The target was a DUF6966 domain-containing protein from Enterobacterales.

Target sequence: MMWKIEKILEEISILLEQNLASDWAHHIDKLRYRMNIKPDEAIVDIKGLFGGMGSLNDLVLSRNGVPLKDENNKLNELRKELYVSIRHIIK

Starting nanobody (VHH) sequence, numbered sequentially along the chain: EVQLVESGGGLVQPGGSLRLSCAASGFTFSKSALSWVRQAPGKGLEWVAVIILDVDDTDYVDSVKGRFTISRDNAKKSLYLQMNSLRAEDTAVYYCARIELGVSVEDPASLVRGQGTLVTVSS

Co-folded model of the target and the binder:
Amino acid sequence: MMWKIEKILEEISILLEQNLASDWAHHIDKLRYRMNIKPDEAIVDIKGLFGGMGSLNDLVLSRNGVPLKDENNKLNELRKELYVSIRHIIK
Amino acid sequence: EVQLVESGGGLVQPGGSLRLSCAASGFTFSKSALSWVRQAPGKGLEWVAVIILDVDDTDYVDSVKGRFTISRDNAKKSLYLQMNSLRAEDTAVYYCARIELGVSVEDPASLVRGQGTLVTVSS
Repeated sequence: MMWKIEKILEEISILLEQNLASDWAHHIDKLRYRMNIKPDEAIVDIKGLFGGMGSLNDLVLSRNGVPLKDENNKLNELRKELYVSIRHIIK
Repeated sequence: EVQLVESGGGLVQPGGSLRLSCAASGFTFSKSALSWVRQAPGKGLEWVAVIILDVDDTDYVDSVKGRFTISRDNAKKSLYLQMNSLRAEDTAVYYCARIELGVSVEDPASLVRGQGTLVTVSS
């Protein structure tokens, strides 16, 4: 379970870094380290990524003002996989 | 060729202060979480402090909270531990360590650390 979440977060971070979202990639990498150090607190923080306006859910990858179709589709797939994986972790 | 070299240890009286330094090379320092761990005589390794990627993203073992401050300088690839109000129980060899991501946990050398610097707190 935790291994799967780490893998998804790694893929998200790489995608964000490659597509002009380095600040978000930095944030995701902090959560990856927190998973190693304090996993219970990290799960709460990761659930916060789906928390509405200004969250990862609102992020649209763009280049020169133009949304990146394939990259946003991949990000949506990864966000869905992450959401499903997080929901399986019972409090 | 990851290298971590600790320095700044020494003999200090109770209540005194000491600043430890760690010079790092061979990895992307700014993208690594870092830690100080210590080993008191006859005891196992104890985690002391961690700093993740940002200068304010820190945590400490309860016994040093309010007395020790971990910090990093990414431009100098250096990690620091400011130790104030030192007590005899702080006597230990202190190690700088890198926290790794994306590496199999079956690797027994997952904690990369230096050779350590001795801190002795005694009257």

All structures and binding outcomes described here are predictions, with no experimental measurements behind them.

## Variant 1: I99->M

The substitution I99->M in the binder's CDR3 left predicted affinity about the same. Isoleucine had rested against target Y33 and I37, whereas methionine kept only the I37 contact. A different hydrophobic side chain was apparently tolerated but offered no advantage, so the starting design remained the baseline.

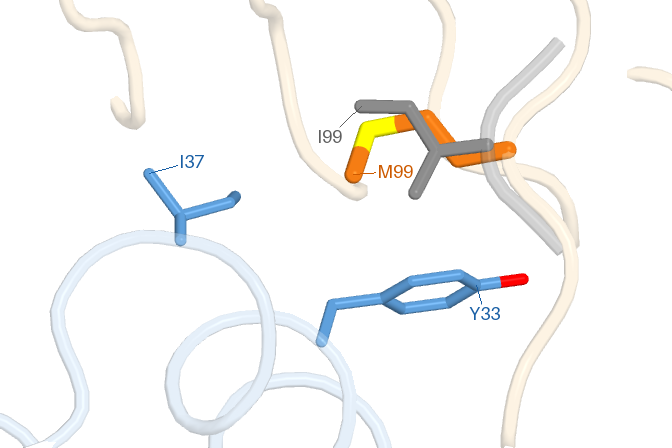
I99->M beside target Y33 and I37, with the old side chain in gray, the new one in orange and target residues in blue. Here and below, any dashes link polar atoms that lie close in one sampled model; the text counts only contacts that most of the models share.

## Variant 2: D54->V

With D54->V in CDR2, the design ranked far worse. Aspartate had formed a hydrogen bond to target H26 and a salt bridge with target K30, and a valine side chain can do neither. The variant could not be placed reliably on the target, which suggested that these polar contacts helped anchor CDR2. D54 was retained.

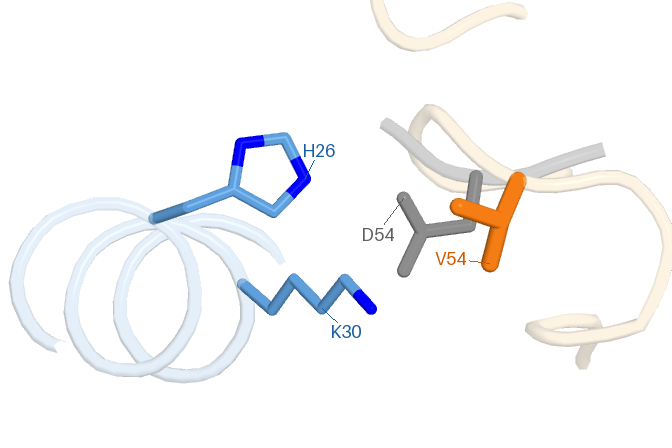
D54->V shown with target H26 and K30.

## Variant 3: L101->Y

Predicted affinity was higher after L101->Y in CDR3. Leucine had lain against target R32 and Y33; tyrosine preserved those contacts and also reached target D29. Its longer, aromatic side chain probably covered more of this face of the helix. The variant became the baseline.

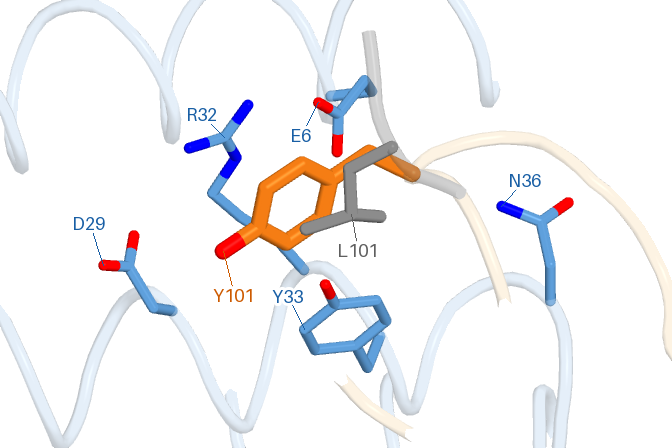
L101->Y among target residues including D29, R32 and Y33.

## Variant 4: D54->H, Y101->W, V103->S

The combination of D54->H, Y101->W and V103->S ranked far worse and was discarded. It gave no dependable binding geometry. Histidine removed the negative charge facing target K30, tryptophan enlarged the ring against target D29, R32 and Y33, and serine replaced a valine that had only grazed target N36. Losing D54 was a plausible cause, given variant 2, but the effects could not be separated.

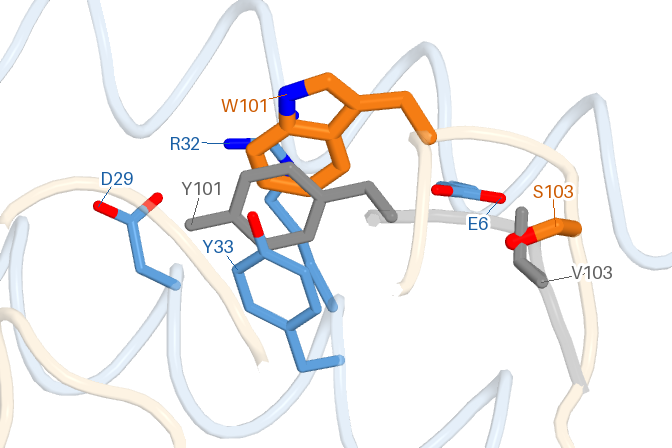
Y101->W and V103->S with target E6, D29, R32 and Y33.

## Variant 5: V105->H

In CDR3, V105->H was expected to enhance affinity. Histidine sat against target I37, as valine had, so the local contact did not explain the gain. Elsewhere, binder I52 gained contact with target R34 and the backbone of binder T58 formed a hydrogen bond to target K38, while binder D59 lost its packing against that lysine. A small adjustment across the interface may have been responsible. H105 joined Y101 in the baseline.

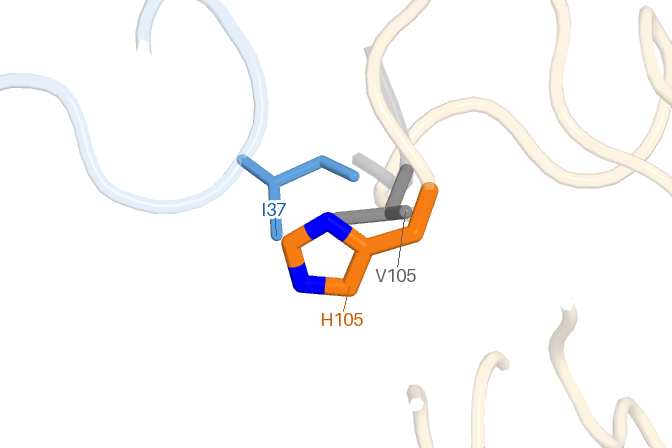
V105->H beside target I37.

## Variant 6: Y101->L

The reversion Y101->L made predicted affinity much lower. Leucine still met target R32 and Y33 but no longer reached D29. The salt bridges from binder K31 to target E17 and from binder D57 to target K38 also disappeared, as did the backbone hydrogen bond from binder A33 to target Y33. Binder D59 paired with K38 instead. Tyrosine thus seemed to support contacts well beyond its own, and it was kept.

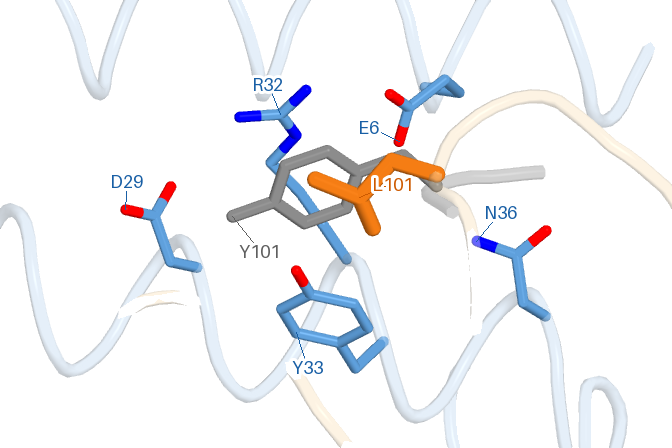
Y101->L among target residues including D29, R32 and Y33.

## Variant 7: D54->S

The variant carrying D54->S ranked far worse than the baseline, and no reliable complex emerged. Serine is small and can form hydrogen bonds, but it cannot reproduce aspartate's salt bridge with target K30. Taken with the valine result, this suggested that the site beside target H26 and K30 needed a carboxylate, with polarity alone being insufficient.

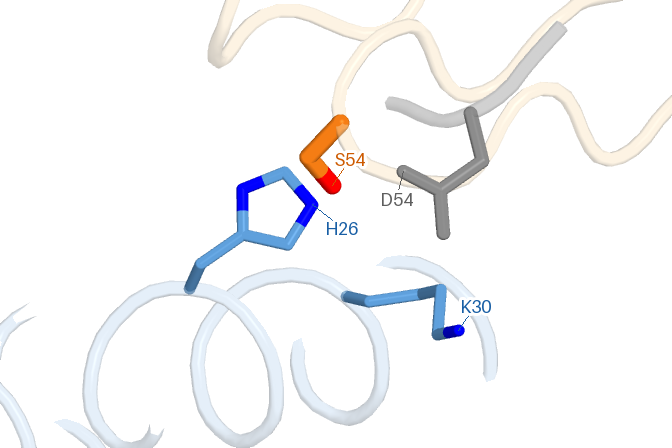
D54->S laid onto the earlier design's pose, with target H26 and K30.

## Variant 8: K31->Y

In CDR1, K31->Y was expected to reduce affinity sharply. The baseline lysine had formed a salt bridge with target E17, whereas the variant had no well-defined position on the target. Exchanging a flexible, positive side chain for a neutral ring probably removed a useful attraction, although the ring's bulk may also have mattered.

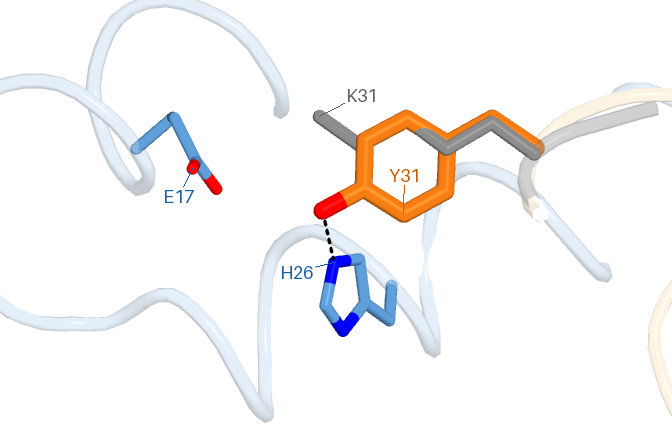
K31->Y shown with target E17 and H26.

## Variant 9: D57->W

Predicted affinity was much lower with D57->W in CDR2. Aspartate had formed salt bridges with target R34 and K38, making it a good match for this basic patch. Tryptophan offered a large surface but no complementary charge, and the binding mode became uncertain. This variant alone could not distinguish lost charge from crowding.

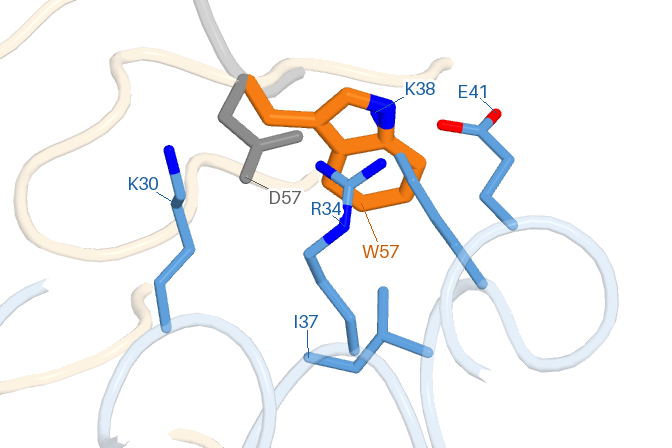
D57->W laid onto the earlier design's pose, near target residues including R34 and K38.

## Variant 10: Y101->L, H105->V, E106->Q

Together, Y101->L, H105->V and E106->Q ranked far worse. Leucine lost contact with target D29, while valine stayed against target I37. Glutamine made a hydrogen bond to the backbone of target N36, where glutamate had lacked a steady partner. Target K38 exchanged its bonds with binder D57 and T58 for a salt bridge with binder D59, and binder I99 lost its backbone hydrogen bond to target Y33. Whatever glutamine contributed, it did not offset the reversal of both accepted substitutions.

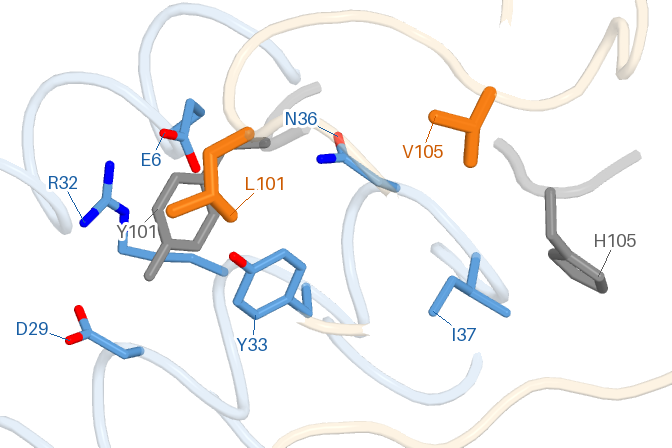
Y101->L and H105->V with target residues including D29, R32, Y33 and I37.

## Variant 11: A33->V

The CDR1 substitution A33->V gave a much lower predicted affinity. The binder's alanine had nestled against target Y33 while its backbone formed a hydrogen bond to the same residue. With valine, the complex could not be modelled with confidence. A branched side chain probably did not fit where the backbone had to approach the target so closely.

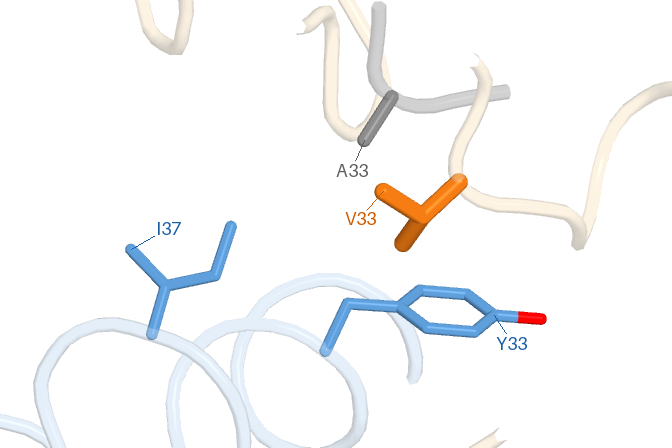
Binder A33->V beside target Y33 and I37.

## Variant 12: S32->G, L53->Y, G102->A

Combining S32->G, L53->Y and G102->A was expected to reduce affinity greatly, and it left the binder's placement unresolved. Binder L53 had fitted among target H26, D29, K30 and Y33, where tyrosine may have been too large. Binder S32 and G102 had only brushed target Y33 and N36, respectively, but adding or removing glycine can alter loop conformation. No single substitution could be blamed.

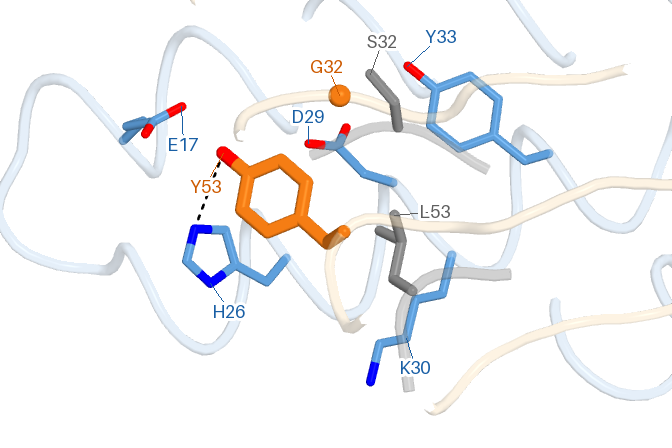
L53->Y and S32->G with target residues including H26, D29, K30 and Y33.

## Variant 13: S32->F, V55->P, V103->L

The design with S32->F, V55->P and V103->L ranked better. The contacts did not explain why: binder position 32 still only skimmed target Y33, position 55 still had no steady partner, and position 103 remained at the fringe of target N36 and I37. Binder I99 even lost contact with target I37. An effect on loop shape or rigidity was possible, but could not be assigned to any one change. All three were carried into the baseline.

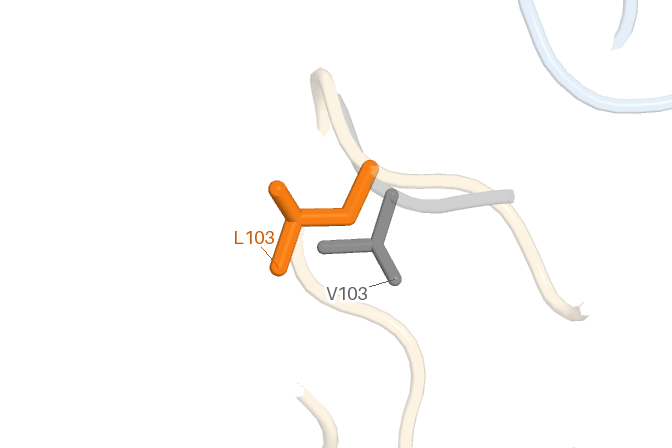
V103->L, with no target residue near enough to be drawn.

## Variant 14: D57->T

After D57->T, predicted affinity was far lower than that of the new baseline. Threonine lacked the charge to form aspartate's salt bridges with target R34 and K38, and no convincing bound arrangement was found. Because a small neutral residue had now fared as poorly as a large one, loss of charge was the simplest explanation for both.

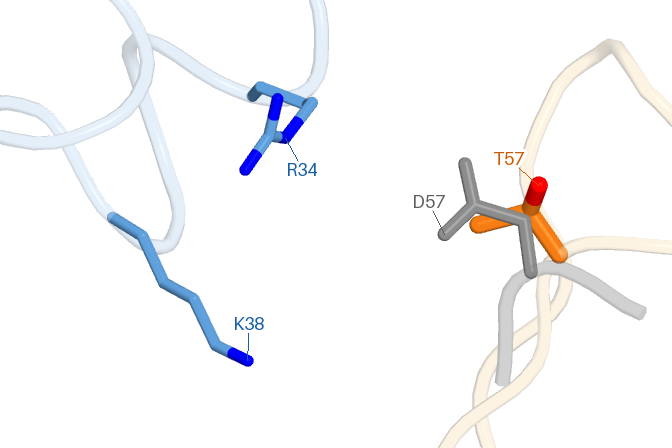
D57->T shown with target R34 and K38.

## Variant 15: T58->Y

With T58->Y in CDR2, the ranking was essentially unchanged. Both residues formed a hydrogen bond to target K38 through their backbone, which probably explained why such different side chains were interchangeable. The baseline kept threonine.

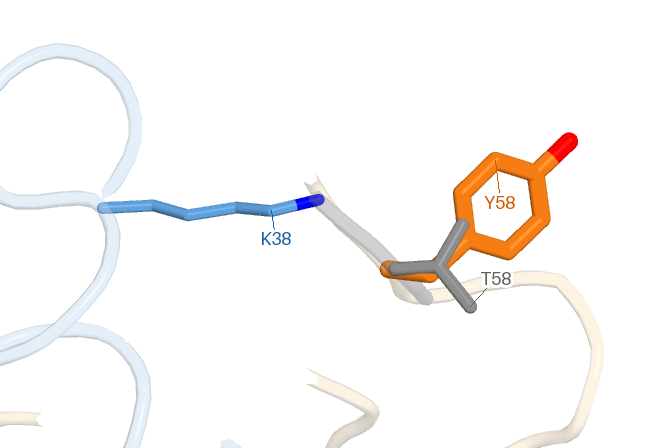
T58->Y beside target K38.

## Variant 16: E100->I

The CDR3 substitution E100->I ranked far worse. Glutamate had made only glancing contact with target Y33, and isoleucine was similarly marginal at target N36, so direct contacts did not account for the drop. Glutamate may have helped maintain the loop conformation next to binder Y101.

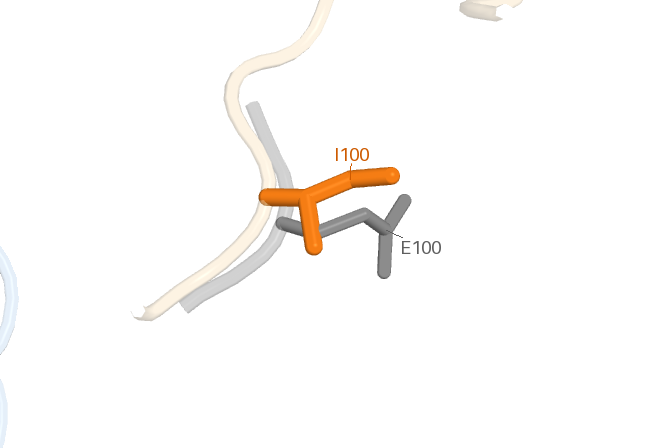
E100->I, with no target residue near enough to be drawn.

## Variant 17: D54->A, Y101->L, L103->A

Predicted affinity was much lower when D54->A, Y101->L and L103->A were combined, and the binder had no trustworthy orientation. The variant lacked both the carboxylate that had engaged target H26 and K30 and the ring that had reached target D29. Single substitutions at either site had already been costly. The effect of shortening binder L103, at the edge of the interface, remained unknown.

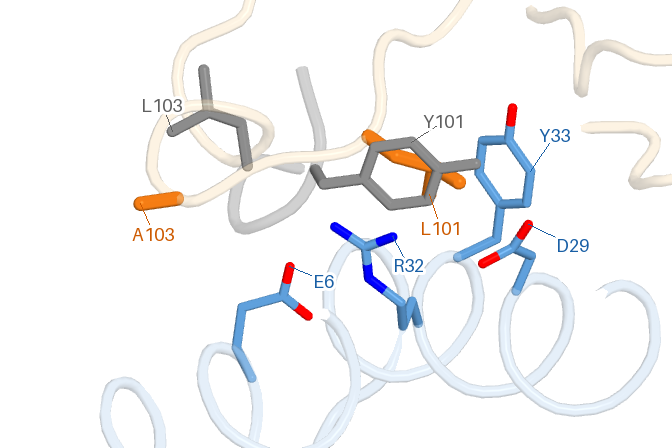
Y101->L and L103->A with target E6, D29, R32 and Y33.

## Variant 18: Y101->L, S104->G, H105->A

The CDR3 substitutions Y101->L, S104->G and H105->A were together expected to reduce affinity substantially. Leucine again fell short of target D29, glycine lost serine's packing against target N36 and its hydrogen bond to that residue's backbone, and alanine no longer held target I37. As in variant 10, target K38 switched from binder D57 and T58 to D59, and binder I99 lost its hydrogen bond to target Y33. The smaller side chains probably loosened the loop's fit, though their individual shares were unclear.

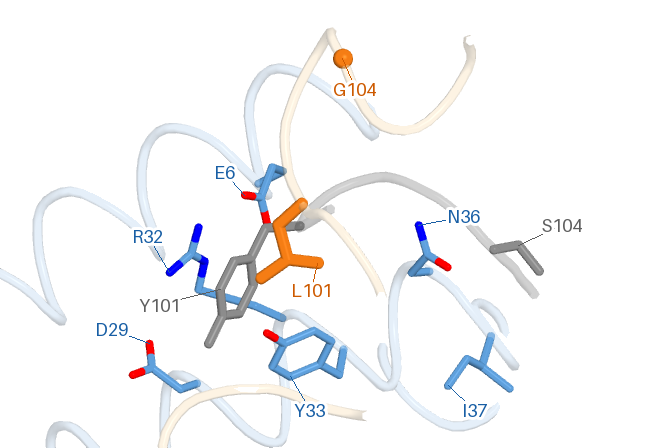
Y101->L and S104->G with target residues including D29, R32, Y33, N36 and I37.

## Variant 19: Y101->E

The substitution Y101->E ranked far worse. Glutamate formed a salt bridge with target R32 and still touched target Y33, but it lost the D29 contact and brought a negative charge close to target E10. Binder S104 also lost its packing against target N36. Repulsion and the missing aromatic surface probably outweighed the new ion pair.

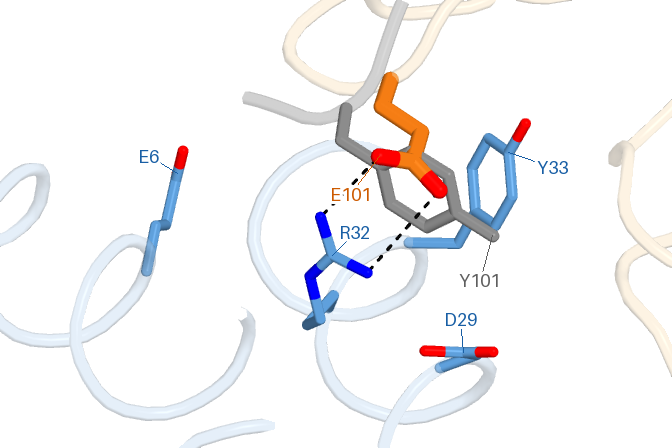
Y101->E shown with target E6, D29, R32 and Y33.

## The final design

Variant 13 was the best design overall and ranked far better than the starting nanobody. It carried S32->F, V55->P, L101->Y, V103->L and V105->H.

Final sequence: EVQLVESGGGLVQPGGSLRLSCAASGFTFSKFALSWVRQAPGKGLEWVAVIILDPDDTDYVDSVKGRFTISRDNAKKSLYLQMNSLRAEDTAVYYCARIEYGLSHEDPASLVRGQGTLVTVSS

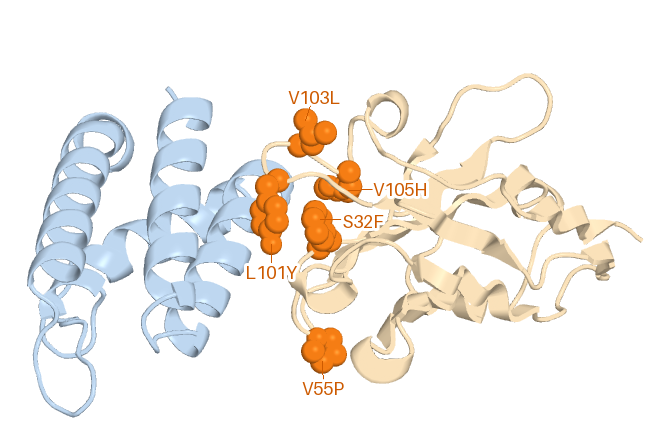
The whole final complex, with the target in pale blue, the binder in pale orange and side chains that differ from the start as orange spheres.

The predictions favored a binder that packed closely around target Y33 and I37 and matched the surrounding charges. On the binder, this meant aspartate at 54 for target H26 and K30, aspartate at 57 for target R34 and K38, and lysine at 31 for target E17. The packing came from the binder's small A33 and its hydrophobic V50, I52, L53 and I99, although V50 and I52 were never varied and L53 was never changed alone.

In CDR3, the predictions favored tyrosine at 101, spanning target D29, R32 and Y33, and histidine at 105 against target I37. Binder S104 supplied a hydrogen bond to the backbone of target N36. Binder F32, P55 and L103 were supported only as a group, while methionine at 99 and tyrosine at 58 were tolerated without benefit.

The changes to avoid, by these predictions, were neutral replacements at binder positions 31, 54 and 57, added bulk at 33, isoleucine in place of E100, and leucine or glutamate at 101. A new hydrogen bond or salt bridge did not compensate in any variant that gave up the tyrosine at 101.